# Designing a minibinder for a Paenibacillus GK1464-like protein

The target is a GK1464-like domain-containing protein from Paenibacillus.

Target sequence: MTTTHNASTPLQAIEDELERSAARIMADFAVDSCVAFVGKEKEDRLHAGYSVRRGNDFILIRRLHAATAAGGYRPVEDRWTLEIDNRVAGEGYPDVEAALDAAGIFTRK

Starting binder: MSEELKEVLKEAYSVIGEEVYEKAKEKAENPGSIVYKFYEALGENATLEELGSFLRRKTALIKKAKEPQREALIDYAVAVILRIYDVYEEEAAQ

Co-folded model of the target and the binder:
């Protein structure tokens, strides 16, 4: 009962922000799709970010979040990891746009 | 399995459609497929409650989406469903 409240509320906030940002990425970048993505690495840690498609590549741009004492999640560091086909292709990007550029994904027009 | 999760699954199946779901599930047998890659990336540590929440949110987006975004959302939703059954089966085995 109590664990449900803590888990769903802060996770929902992360997903809301990711969904808004995914829509901006879809509008601004030459991609076929951009899906907000959350995976669970450990009970108190999750990877959150975006699954991006252009052609046949499965591209993830995500960062690690850790649970906080307040029952929420916060990024462990303000750096993004680029994965292609579930293998790390680059790390340490300062923002999602830098990771997109490293993947060869460019703005529309 | 909780009644809430059963309802989430029923709605997902209704929105995705049985034929589309079965094709995506069949593709997931291939490690090169997008569904399999989503499934792997989800990890093994989400609870049934968390997975249910993921599925509910993606189901809502699928209702509104146009191609090719809709196909990507379906691939993710199917991967979540596959993970739900794996977690459910592991809990039942303990």
């Amino acid at each position: 009962m109590t664990t449900t409240h803590n888990a769903s509320t802060p996770l929902q906030a992360i997903e809301d922000e990711l969904e808004r940002s995914a829509a901006r990425i879809m509008a601004d970048f030459a991609v076929d799709s951009c899906v907000a993505f959350v995976g669970k690495e450990k009970e108190d840690r999750l990877h959150a970010g975006y699954s991006v498609r252009r052609g046949n590549d499965f591209i993830l741009i995500r960062r690690l979040h850790a649970a906080t004492a307040a029952g929420g999640y916060r990024p462990v560091e303000d750096r993004w990891t680029l994965e292609i086909d579930n293998r790390v292709a680059g790390e340490g990007y300062p923002d999602v746009e830098a990771a997109l550029d490293a993947a060869g994904i460019f703005t529309r027009k | 399995m909780s009644e809430e999760l059963k309802e989430v699954l029923k709605e997902a199946y209704s929105v995705i459609g049985e034929e589309v779901y079965e094709k995506a599930k069949e593709k997931a047998e291939n490690p090169g497929s997008i569904v399999y890659k989503f499934y792997e990336a989800l990890g093994e540590n989400a609870t049934l409650e968390e997975l249910g929440s993921f599925l509910r949110r993606k189901t809502a987006l699928i209702k509104k989406a146009k191609e090719p975004q809709r196909e990507a959302l379906i691939d993710y939703a199917v991967a979540v469903i596959l993970r739900i059954y794996d977690v459910y089966e592991e809990e039942a085995a303990q």

All structures and binding outcomes here are computed predictions, with no experimental measurements behind them.

## Phe38 to Trp, Glu40 to Arg, Arg57 to His

Binder Phe38 rests against target Phe37, Ser51 and Phe58, Glu40 grazes target Asn86, and Arg57 forms salt bridges with target Glu15, Asp16 and Glu19. With these changes, the binder's predicted hold loosens greatly.

Trp38 adds target Val35 and Arg40 makes no lasting contact. His57 hydrogen-bonds to target Asp16 but loses the salt bridges. The changes come together, so their costs cannot be separated.

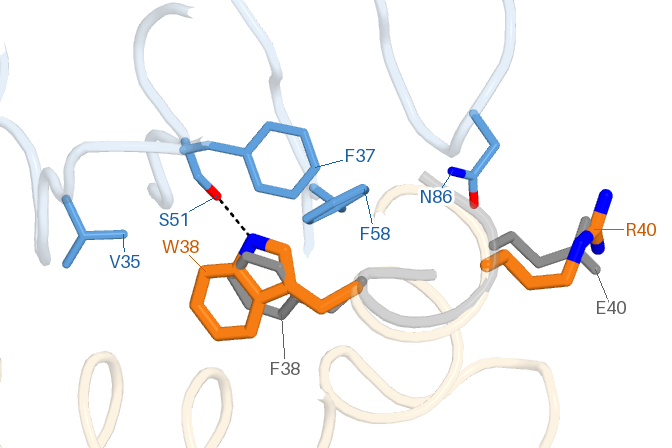
Phe38 to Trp and Glu40 to Arg (old side chains gray, new orange), with target Val35, Phe37, Ser51, Phe58 and Asn86 in blue. In every panel, a dashed line is a polar contact in that particular model; the discussion ignores those that don't recur across predictions.

## Leu42 to Phe, Ser53 to Thr, Lys58 to Ile

Binder Leu42 touches target Phe37 and pairs backbones with target Lys40, while Ser53 skims target Glu15. Lys58 lies against target Val35 and hydrogen-bonds to the target's Ala36 backbone. Judged against the parent sequence, this mutant's modelled hold is far looser.

No reliable placement emerges, so there are no contacts to explain the loss.

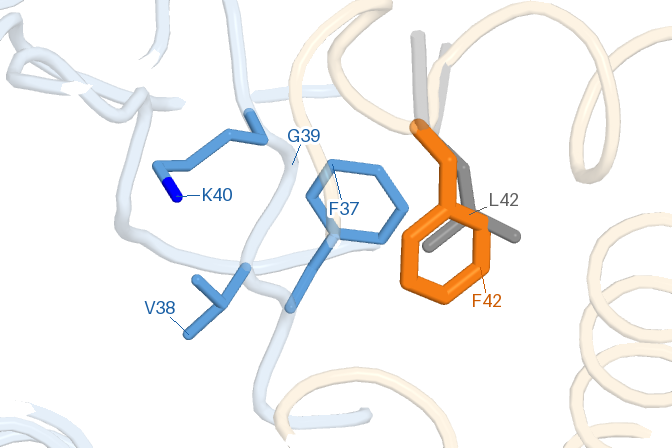
Leu42 to Phe, overlaid on the parent's pose, near target Phe37, Val38, Gly39 and Lys40.

## Glu44 to Asp, Glu71 to Ala, Tyr76 to Phe

Binder Glu44 and Glu71 brush target Lys40 and Arg53, respectively. Tyr76 sits against target Phe37 and hydrogen-bonds to the target's Val38 backbone. The changes have essentially no net effect on predicted binding, and the parent sequence stays.

Asp44 pairs backbones with target Lys40, and Ala71 makes no stable contact. Phe76 lacks the hydroxyl but meets target Val35 as well as Phe37, perhaps an even trade.

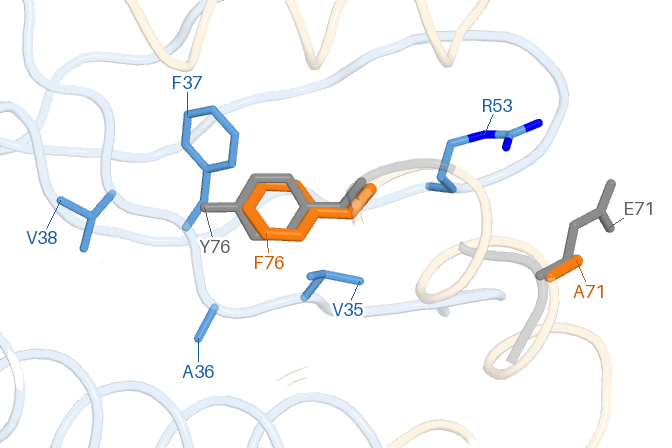
Tyr76 to Phe and Glu71 to Ala, with target Val35, Phe37, Val38 and Arg53.

## Lys37 to Pro, Leu42 to Met, Glu49 to Gln

Binder Lys37 touches target Phe58, forms a salt bridge with Asp85 and makes a backbone hydrogen bond to Asn86. Leu42 meets target Phe37 and Lys40, while Glu49 has no regular partner. After these changes, the modelled complex is about as strong as before, and the parent sequence is retained.

Pro37 touches only target Asn86, and neither Met42 nor Gln49 engages the target. Binder Lys58 gains salt bridges to target Glu15 and Glu19, which may compensate.

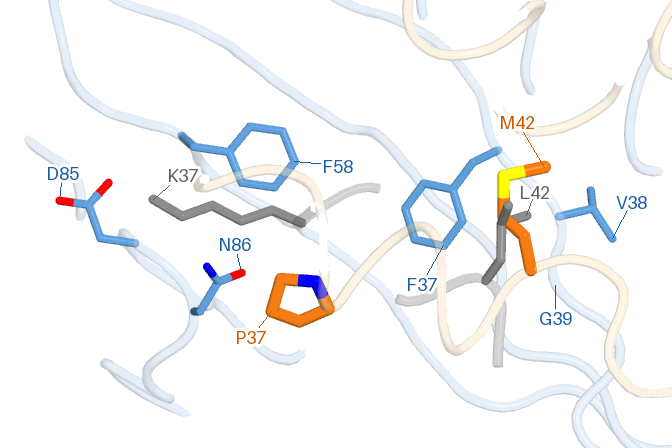
Lys37 to Pro and Leu42 to Met, with target Phe37, Phe58, Asp85 and Asn86.

## Lys58 to Tyr

Binder Lys58, in helix 4, contacts target Val35 and the Ala36 backbone. Introduced into the parent sequence, tyrosine produces a predicted loss in binding.

Tyr58 keeps the hydrogen bond but loses the Val35 contact. A rigid, neutral ring probably suits this site, near acidic target Glu15 and Glu19, less well than a flexible, positive chain.

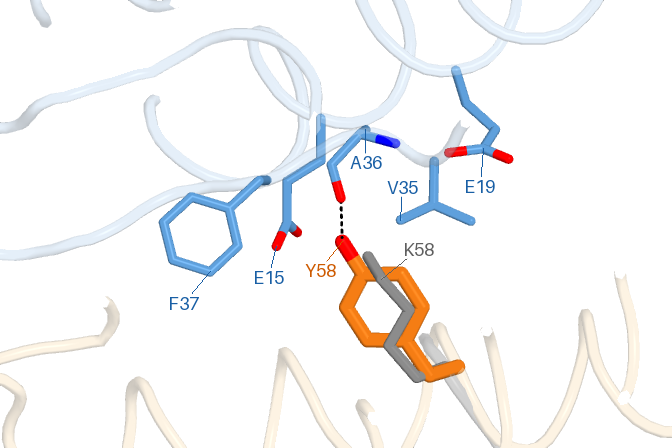
Lys58 to Tyr, with target Glu15, Glu19, Val35 and Ala36.

## Ala41 to Leu

Binder Ala41, in helix 3, touches target Phe37 and makes a backbone hydrogen bond to target Arg62. With leucine here, the predicted hold tightens, and this mutant becomes the parent sequence.

Leu41 gives up that bond but reaches target His47 as well as Phe37, likely covering nonpolar surface that alanine leaves exposed. Binder Lys37 swaps its salt bridge from target Asp85 to Glu83, and binder Lys58 gains one with target Glu19.

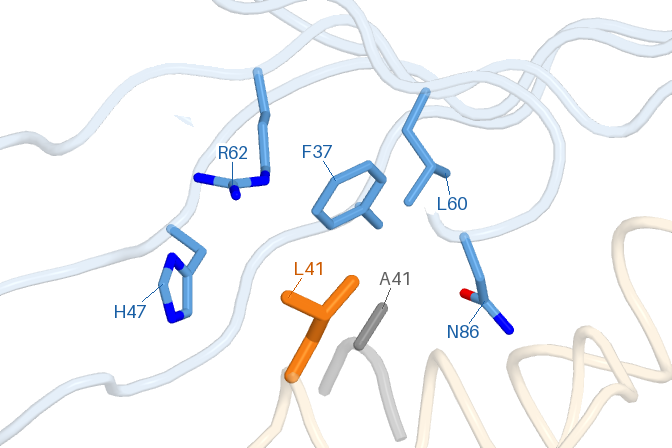
Ala41 to Leu, with target Phe37, His47, Leu60 and Arg62.

## Lys58 to Met

Binder Lys58 now bonds to both target Glu19 and the Ala36 backbone. Against the new parent sequence, the methionine mutant's computed hold is far looser.

Met58 merely grazes target Val35. Methionine is similarly long and flexible, which suggests that lysine's charged, hydrogen-bonding tip is what matters.

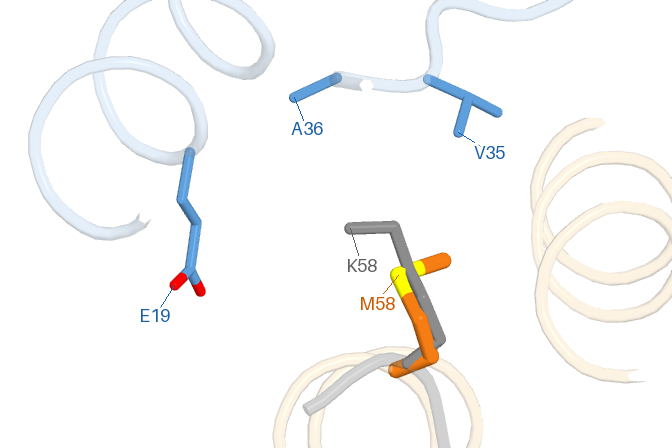
Lys58 to Met, with target Glu19, Val35 and Ala36.

## Lys58 to Trp

Tryptophan replaces the same binder lysine, the partner of target Glu19 and Ala36. What follows for predicted binding is severe impairment.

Trp58 leans on target Ala36 but makes neither polar bond. Bulk apparently cannot substitute for them.

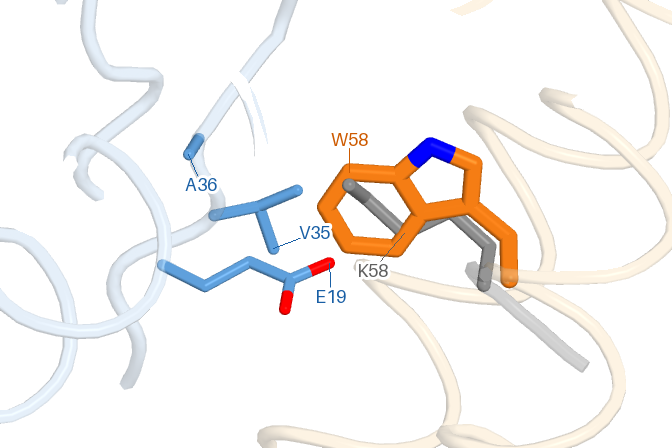
Lys58 to Trp, with target Glu19, Val35 and Ala36.

## Ile34 to Pro, Ala46 to Ser, Arg57 to Asn

Binder Ile34 contacts target Phe58, Ala46 contacts target Lys40, and Arg57 bridges to target Glu15, Asp16 and Glu19. With these changes, the modelled complex stays about as strong, and the parent sequence stands.

Pro34 adds target Arg53, Ser46 only skims Lys40, and Asn57 hydrogen-bonds to Glu15. Arginine's salt bridges are evidently dispensable here, perhaps offset as binder Lys37 and Phe38 regain contact with target Phe58.

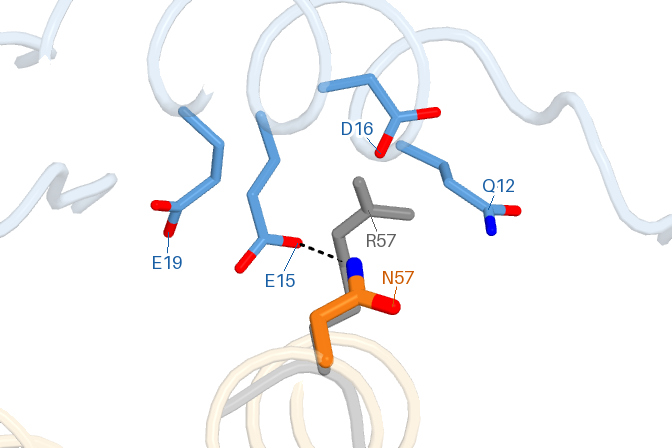
Arg57 to Asn, with target Gln12, Glu15, Asp16 and Glu19.

## Leu42 to Phe, Glu50 to Gln, Tyr76 to Phe

Binder Leu42 pairs backbones with target Lys40, Glu50 touches target Leu11 and forms a salt bridge with Lys40, and Tyr76 meets target Phe37 and Val38. Introduced into the parent sequence, these changes produce a large predicted loss in binding.

Phe42 loses the backbone pairing, Gln50 reduces the salt bridge to a hydrogen bond, and Phe76 again meets target Val35 and Phe37. Since Phe76 was tolerated earlier, the disturbance around target Lys40 is the likelier cause.

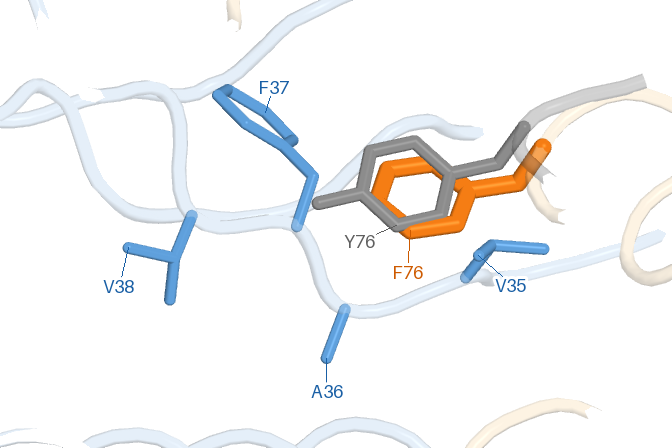
Tyr76 to Phe, with target Val35, Ala36, Phe37 and Val38.

## Ile34 to Asp

Binder Ile34 lies against target Phe58. With aspartate here, the predicted hold is essentially unchanged, and the change is not kept.

Asp34 preserves that contact and adds a salt bridge to target Arg53. The cost of shedding water from the charged groups may cancel the benefit.

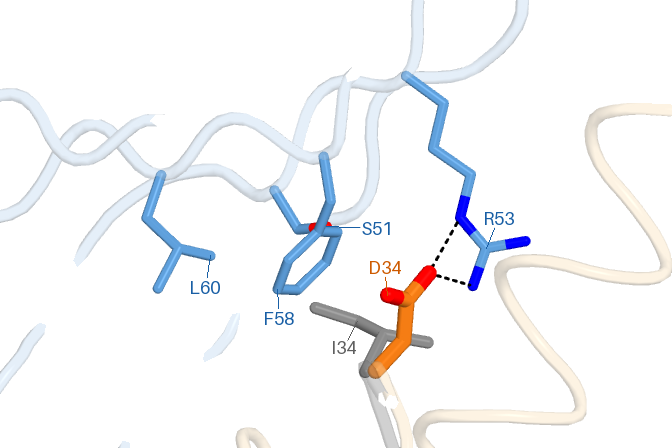
Ile34 to Asp, with target Ser51, Arg53, Phe58 and Leu60.

## Pro31 to Thr

Pro31, in a binder loop, just brushes target Asn86. The mutant's modelled hold is neither clearly firmer nor looser than that of the parent sequence, which remains in place.

Thr31 makes the same glancing contact, so this position probably contributes little.

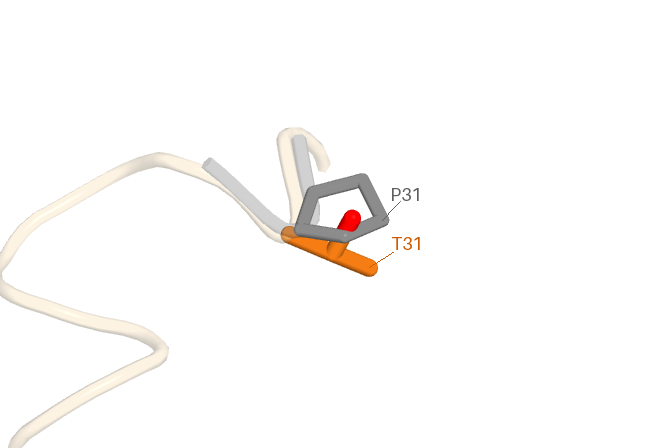
Pro31 to Thr, with no target residue close enough to be drawn.

## Leu42 to Val, Asn45 to Ala, Lys58 to Leu

Binder Leu42 pairs backbones with target Lys40, Asn45 touches target Lys42 and hydrogen-bonds to the Glu41 backbone, and Lys58 engages target Glu19 and Ala36. What follows these changes is a sharp impairment of predicted binding.

Val42 keeps its pairing, Ala45 loses its hydrogen bond, and Leu58 has no lasting contact. The single changes at position 58 make Leu58 the main suspect, though it is not isolated.

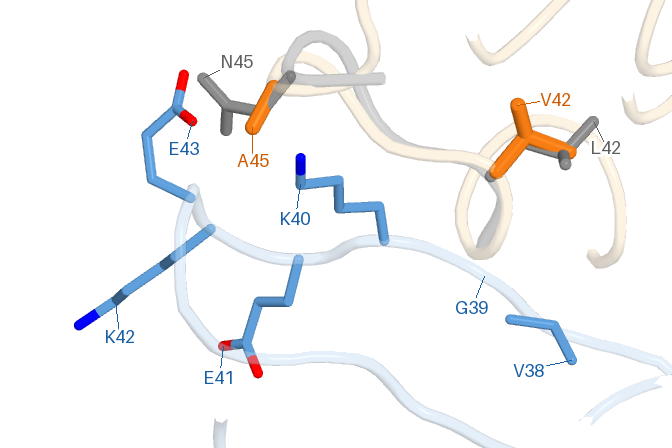
Asn45 to Ala and Leu42 to Val, with target Lys40, Glu41 and Lys42.

## Lys27 to Glu, Ile34 to Asp, Tyr76 to Phe

Binder Lys27 has no regular target partner, Ile34 contacts target Phe58, and Tyr76 meets target Phe37 and the Val38 backbone. Owing to these changes, the predicted complex strengthens, and all are carried into the parent sequence.

Glu27 stays clear of the target, Asp34 bridges to target Arg53, and Phe76 lies against target Val35 and Phe37. Binder Lys37 and Phe38 return to target Phe58, although Lys37 loses its salt bridge and nears the like-charged Arg53. Asp34 alone gave no gain, nor did earlier mutants containing Phe76, so the contacts do not single out a cause.

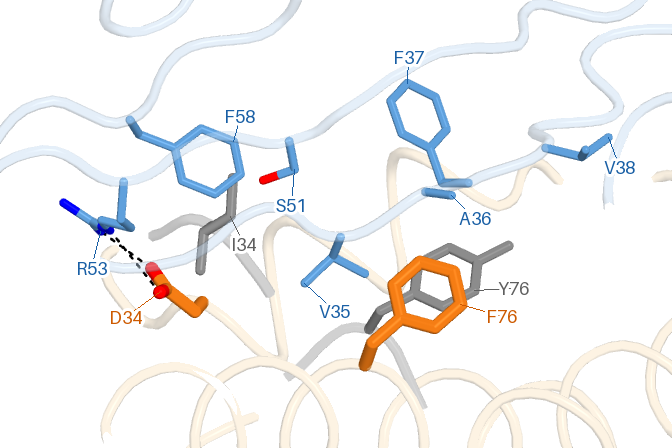
Tyr76 to Phe and Ile34 to Asp, with target Val35, Phe37, Arg53 and Phe58.

## Phe38 to Pro, Leu42 to Tyr, Arg57 to Pro

Binder Phe38 touches target Ser51 and Phe58, Leu42 pairs backbones with target Lys40, and Arg57 bridges to target Glu15, Asp16 and Glu19. Introduced into the parent sequence, the changes produce a loss in computed binding.

Pro38 disengages, Tyr42 moves onto target Phe37 and Val38, and Pro57 only skims Glu15 and Glu19. The prolines may also strain helices 3 and 4.

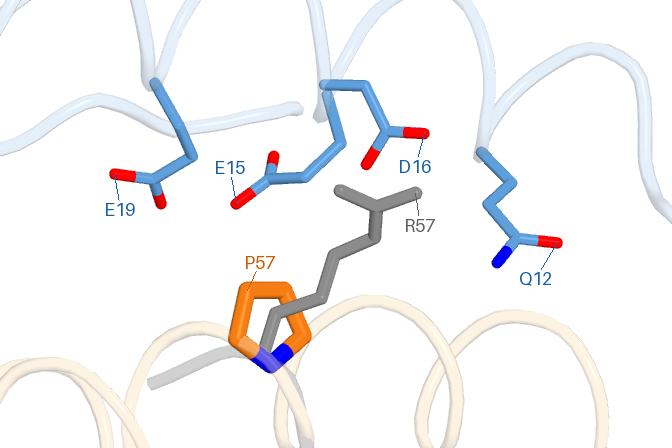
Arg57 to Pro, with target Gln12, Glu15, Asp16 and Glu19.

## Phe38 to Trp

Binder Phe38 rests against target Ser51 and Phe58. With tryptophan as the only change, the predicted hold loosens.

Trp38 adds target Val35 and Phe37, but binder Leu41 loses its own contact with target Phe37. The larger ring may crowd its neighbor, and may also have contributed to the first mutant's loss.

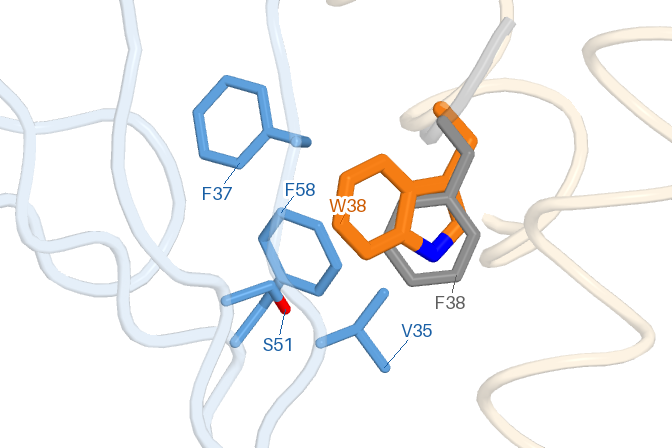
Phe38 to Trp, with target Val35, Phe37, Ser51 and Phe58.

## The final design

The best design carries Lys27 to Glu, Ile34 to Asp, Ala41 to Leu and Tyr76 to Phe. It is predicted to bind far better than the starting binder, with a confidently modelled interface.

Final binder: MSEELKEVLKEAYSVIGEEVYEKAKEEAENPGSDVYKFYELLGENATLEELGSFLRRKTALIKKAKEPQREALIDFAVAVILRIYDVYEEEAAQ

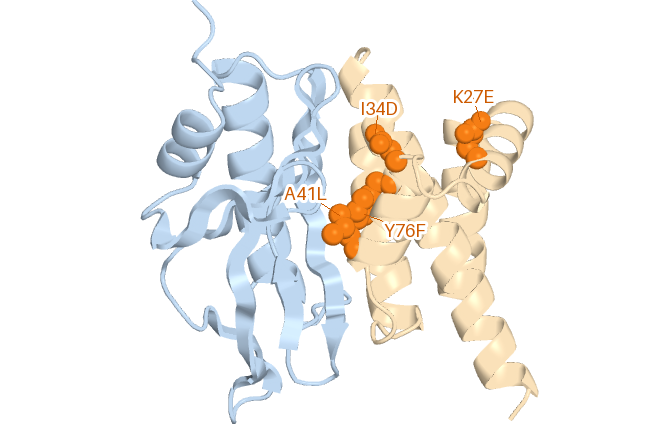
The final complex, with the target pale blue, the binder pale orange and the changed side chains as orange spheres.

## What this target wants

The predictions favor nonpolar side chains over the target's strands: binder Leu41 against target Phe37 and Leu60, Phe38 against Ser51 and Phe58, and Leu73 and an aromatic residue at 76 over Val35 and Phe37. Leu41 is the only change that helps alone. Binder Phe54, never varied, covers target Leu11, Glu15 and Val38.

Around these, they favor polar partners, above all binder Lys58, which bonds to the target's Ala36 backbone near acidic Glu19. Binder Arg57 complements the acidic helix, though asparagine is tolerated in one combination. Binder Leu42, Asn45 and Glu50 hold the region around target Lys40, Gln69 bonds to the target's Cys34 backbone, and Asp34 pairs with target Arg53 without helping alone.

The predictions disfavor hydrophobic or aromatic replacements for binder Lys58 and tryptophan at 38. Aromatics at 42 and prolines at 38 and 57 also look risky, although they appear only alongside other changes.